# Mutating a nanobody against an algal FAS1 domain

The target is a FAS1 domain-containing protein from Chlamydomonadales, possibly one domain of a longer chain.

Target sequence: MATSVLSSAPMSWGSAAASAAGLDADLLNKISTVFVPSDDAIKAYVASSGVTTADLASGSGKTAVTAHVIPNKTLTSADFPSGSSTYETVAGSPLIVTNTGGQLTVSSGSITANVIQADISTGNATIFLIDRVLAPVA

Starting nanobody: QVQLVESGGGLVQAEGSLRLSCLVSGDIPDTFIIGWYRQAPGKQREFVARINSEDRTRYADSVRGRFTISKDNSKKTLYLQMGSLQPEDTAVYYCRLYSDPDYWGQGTQVTVSS

Residues are numbered sequentially along each chain, without an antibody numbering scheme. The structures and all effects on binding are computed predictions, and none has been measured.

The starting nanobody sits against the target strand running from S84 to E88 and the neighboring stretch from G92 to P94. CDR1 lies along the strand, with P29, T31 and I33 in contact. CDR2 forms salt bridges from R50 to target E88 and from E54 to target K73. In CDR3, Y98 and D100 hydrogen-bond to target T86 and S84. Each variant is made from the current lead and compared with it.

## CDR1 and CDR3 along the target strand

The first variant is T31N. Binder T31 pairs backbone to backbone with target T86 and packs against Y87. The mutation is computed to be favorable and enters the lead. Asparagine keeps both interactions, so the contacts do not explain the gain.

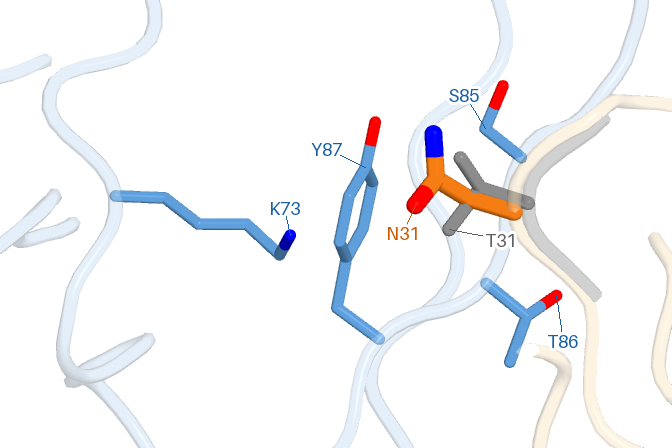
T31N near target K73, S85, T86 and Y87, with the old side chain in gray, the new one in orange and target residues in blue. In every panel, a dashed line is a polar contact in that particular model; the text follows the consensus of the predictions, so the two can differ.

Y98L replaces a tyrosine that rests on target P94 and has a backbone hydrogen bond with T86. It comes out far behind in the prediction. Leucine retains both contacts, but the nanobody shifts on the target. Aromatic rings stack well on proline, and a branched side chain may make a poorer support.

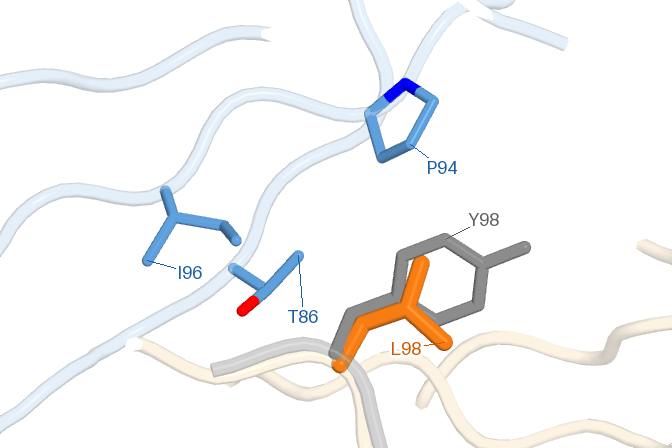
Y98L beside target T86, P94 and I96.

In F32N/D100S, the original phenylalanine only grazes target T86, and the aspartate has a backbone hydrogen bond with S84. The pair comes out ahead in the prediction, and both mutations are carried forward. N32 forms a backbone-to-backbone bond with T86, while S100 keeps the S84 bond. Target E88 gains a hydrogen bond from binder N52 and loses its salt bridge with R50. Better strand pairing may help, though neither mutation can be credited alone.

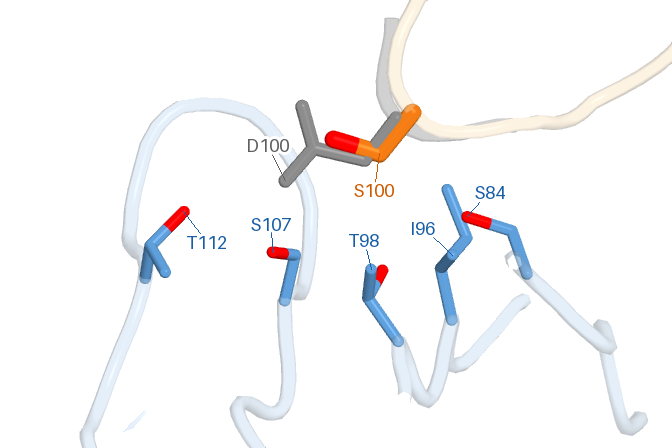
D100S with target S84, I96, T98, S107 and T112.

N31Y puts an aromatic ring on the residue that pairs with target T86 and touches Y87. This is computed to be strongly unfavorable, and the model finds no reliable binding pose. Tyrosine may be too bulky where the two backbones run so close.

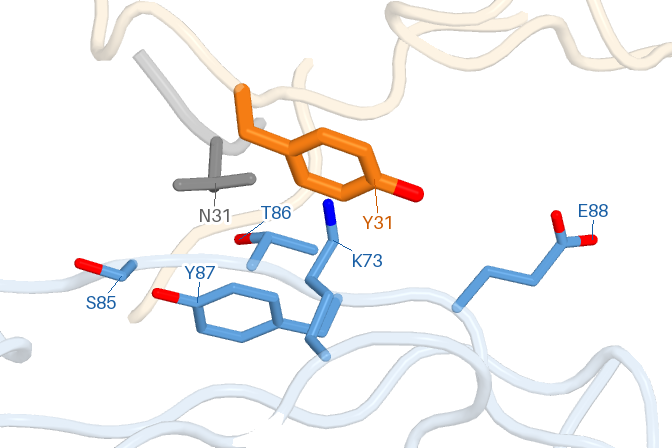
N31Y near target K73, T86, Y87 and E88.

## The surface around target E88 and P94

I33H/R50Y changes two residues that contact target P94. Binder I33 also packs against T86 and E88, and R50 hydrogen-bonds to the backbone of G92. The variant falls far behind in the prediction, with no dependable placement on the target. Two rings may crowd this patch, but either mutation could be responsible.

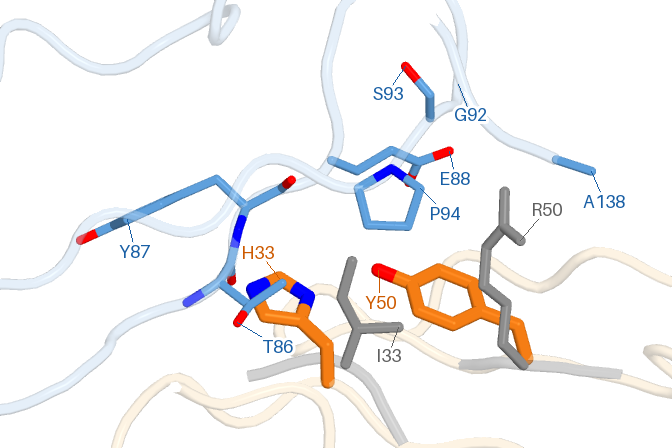
I33H/R50Y overlaid on the earlier design's pose, with target T86, E88, G92 and P94.

N31L/N32T alters both asparagines that pair with the backbone of target T86. The computed effect is very unfavorable, and the docking becomes uncertain. Although the bonds belong to the main chain, a larger hydrophobic residue at 31 or a beta-branched one at 32 could disturb the loop that presents them.

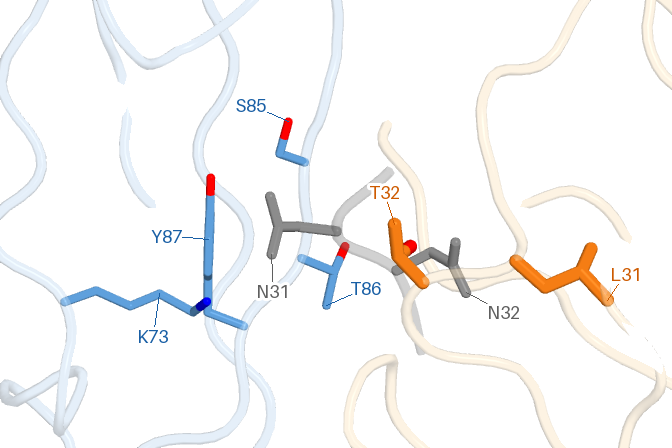
N31L/N32T overlaid on the earlier design's pose, near target S85, T86 and Y87.

Next comes R50A/R56K. In the current lead, R50 contacts target G92 and P94, while R56 forms a salt bridge with E88. The pair comes out well behind in the prediction and yields no trustworthy pose. Alanine cannot reach as arginine does, and lysine keeps the charge but offers different hydrogen-bond geometry. Either loss could matter.

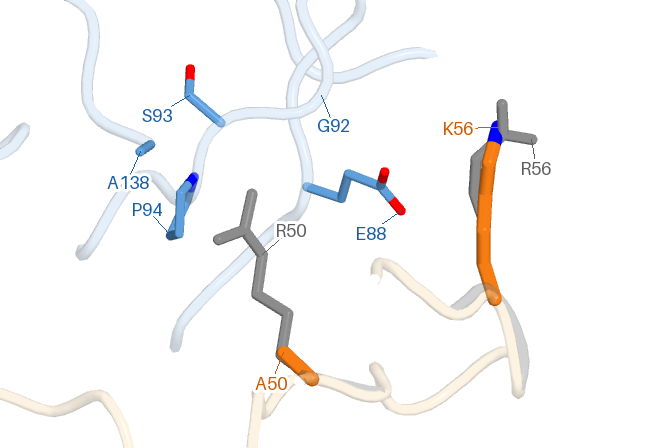
R50A/R56K overlaid on the earlier design's pose, with target E88, G92 and P94.

## CDR3 beside target P94 and I96

Y98E exchanges the ring on target P94 for a carboxylate. It is computed to be highly unfavorable, leaving the binding mode unresolved. A charged group is probably a poor partner for proline's nonpolar face.

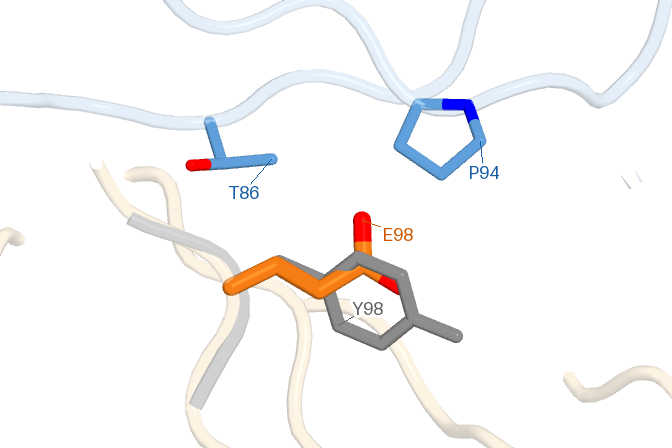
Y98E overlaid on the earlier design's pose, beside target T86 and P94.

Y98G removes the same side chain altogether, leaving only the backbone that bonds to target T86. This variant also lands far behind in the prediction, without a credible pose. Glycine likely gives up the P94 packing and loosens the loop.

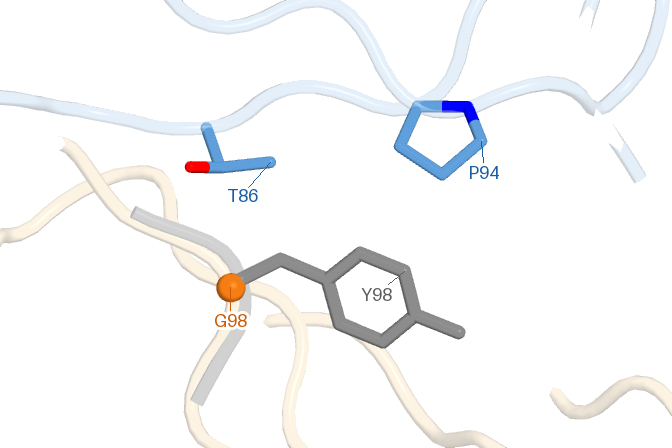
Y98G overlaid on the earlier design's pose, beside target T86 and P94.

S100R lengthens a residue whose contact is a backbone hydrogen bond with target S84. The change is computed to be favorable, and the variant becomes the current lead. Arginine keeps that bond, packs against I96 and hydrogen-bonds to the backbone of G109. Its long stem and polar tip apparently reach surface that serine cannot.

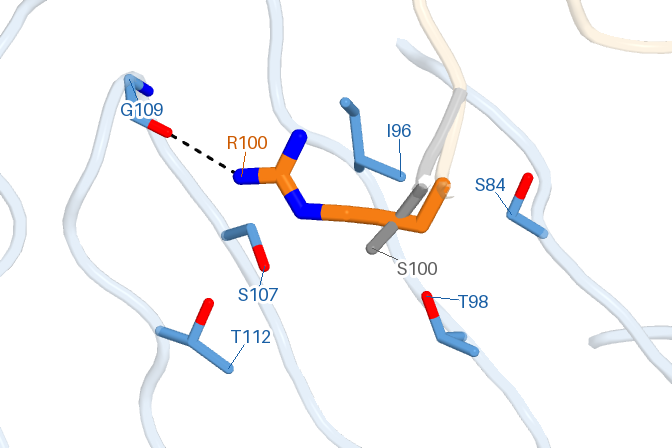
S100R with target S84, I96 and G109.

## CDR2 and the edges of the interface

R50V shortens an arginine that now hydrogen-bonds to the backbones of target G92 and A138 and lies against P94. The prediction puts it far behind. Valine makes no lasting contact with the target, and R100 loses its S84 bond, although I33 gains packing against Y87. This single mutation suggests that arginine's reach and hydrogen-bond donors help seat the nanobody.

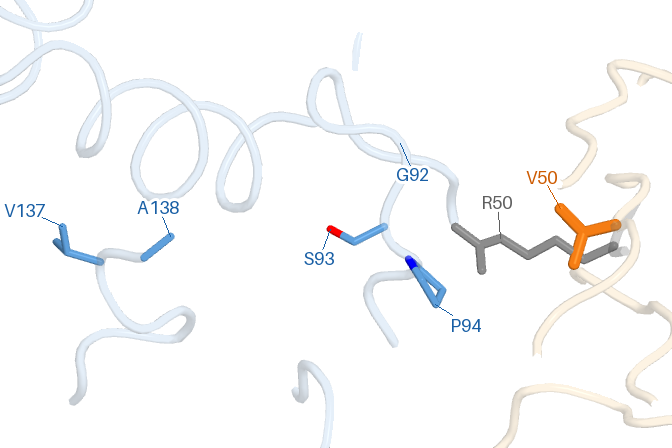
R50V near target G92, P94 and A138.

D30S/N31T changes an aspartate with no persistent target contact and restores threonine at the position contacting T86 and Y87. The result is computed to be about neutral, so the lead is unchanged. S30 still has no stable contact, T31 keeps both interactions, and binder P29 loses its packing against target S85. Asparagine's earlier advantage may depend on its neighbors, or D30S may offset its loss.

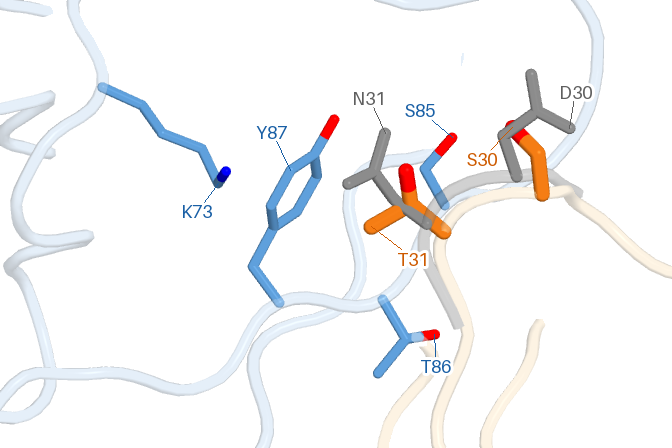
D30S/N31T near target K73, S85, T86 and Y87.

R58M replaces an arginine lying against target G92. It comes out roughly level in the prediction and is not adopted. Methionine packs in the same place, suggesting that this contact has little need for charge.

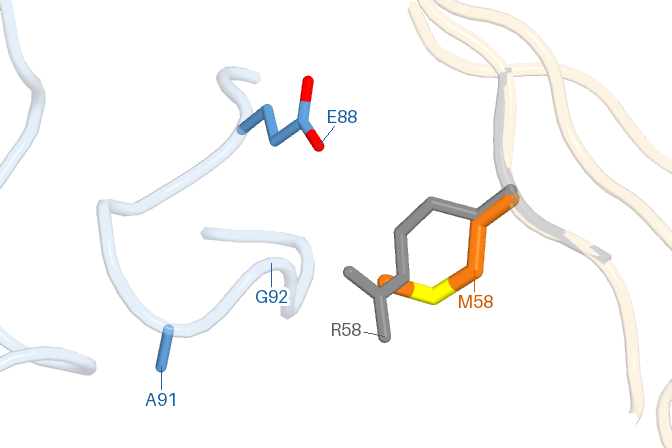
R58M beside target E88, A91 and G92.

## Across the three loops

P29L/Y98F changes the proline against target S85 and removes the hydroxyl from the tyrosine on P94. Together they are computed to be strongly unfavorable. L29 now touches target P81, G83 and S84, while F98 keeps tyrosine's contacts. Binder R50 regains its salt bridge with E88, and N52 loses its bond there. Losing proline's rigidity or tyrosine's hydroxyl could be the cause, and this variant cannot separate them.

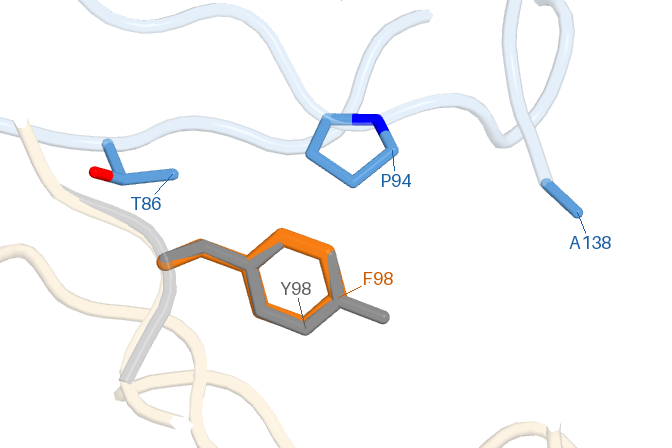
Y98F with target T86, P94 and A138.

R50L/Y98M places aliphatic side chains at two positions that touch target P94, where R50 also bonds to G92 and A138 and Y98 to T86. The combination trails far behind in the prediction, and no convincing complex emerges. Hydrophobicity alone seems unable to replace the arginine and the ring, consistent with the single mutations at both sites.

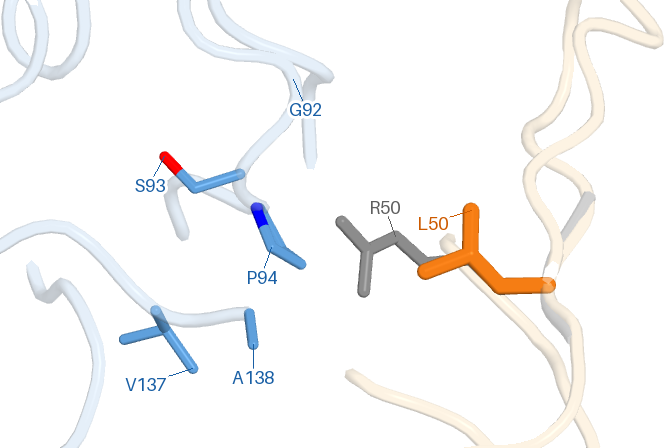
R50L overlaid on the earlier design's pose, with target G92, P94 and A138.

N52I swaps out the amide that hydrogen-bonds to target E88. Its computed effect is sharply unfavorable. Isoleucine packs against E88 without bonding to it, and binder P29 loses contact with S85. Covering a carboxylate while removing one of its polar partners is probably costly.

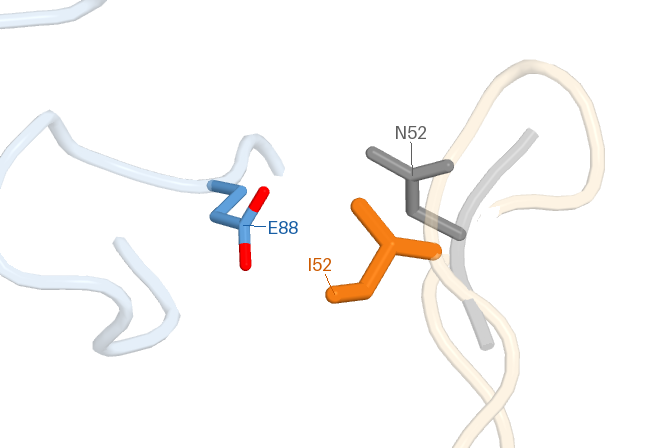
N52I beside target E88.

I33Y enlarges the residue nestled among target T86, E88 and P94. It comes out far behind in the prediction. Tyrosine keeps those contacts, adds Y87 and hydrogen-bonds to both the backbone and side chain of E88. These added contacts do not explain the loss, though the ring may strain a site better suited to isoleucine.

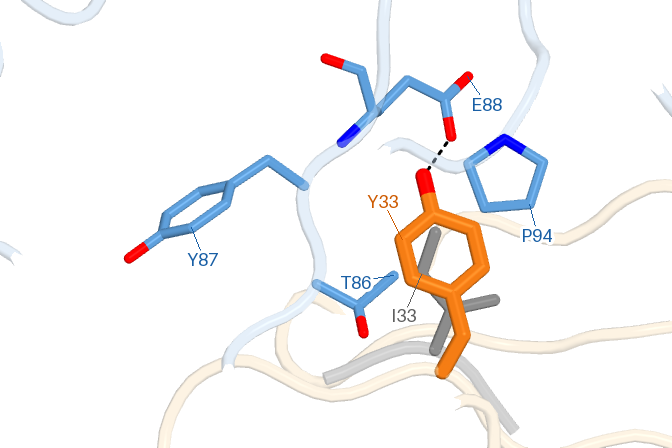
I33Y among target T86, Y87, E88 and P94.

## What the target asks of a binder

The best design is the lead established by S100R, which carries T31N/F32N/D100R relative to the start. It comes out far ahead of the starting nanobody in the prediction, and its interface is modelled with confidence.

Final nanobody: QVQLVESGGGLVQAEGSLRLSCLVSGDIPDNNIIGWYRQAPGKQREFVARINSEDRTRYADSVRGRFTISKDNSKKTLYLQMGSLQPEDTAVYYCRLYSRPDYWGQGTQVTVSS

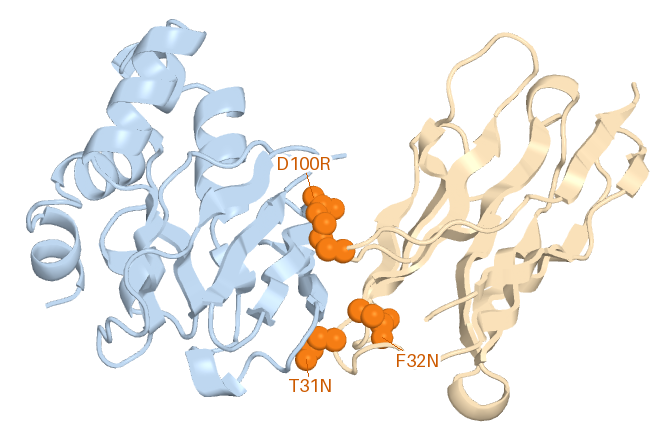
The final complex, with the target in pale blue, the binder in pale orange and side chains that differ from the start as orange spheres.

The predictions favor a binder that pairs its backbone with the target strand at T86, using a small polar residue at binder position 31. Asparagine at 32 accompanies a gain, though it is never tested alone. Around target P94, they favor compact, hydrophobic I33, aromatic Y98 and the long R50, which bonds to the backbones of G92 and A138. Arginine at 100 extends the interface to target I96 and G109.

The target's charges are met by polar partners: binder N52 and R56 at E88, and binder E54 at K73, a pairing these variants leave untested. Binder positions 30 and 58 appear more tolerant. The predictions argue against a bulky ring at 31 or 33, a short or hydrophobic replacement for R50, a nonaromatic residue at 98, and a nonpolar side chain at 52 against target E88.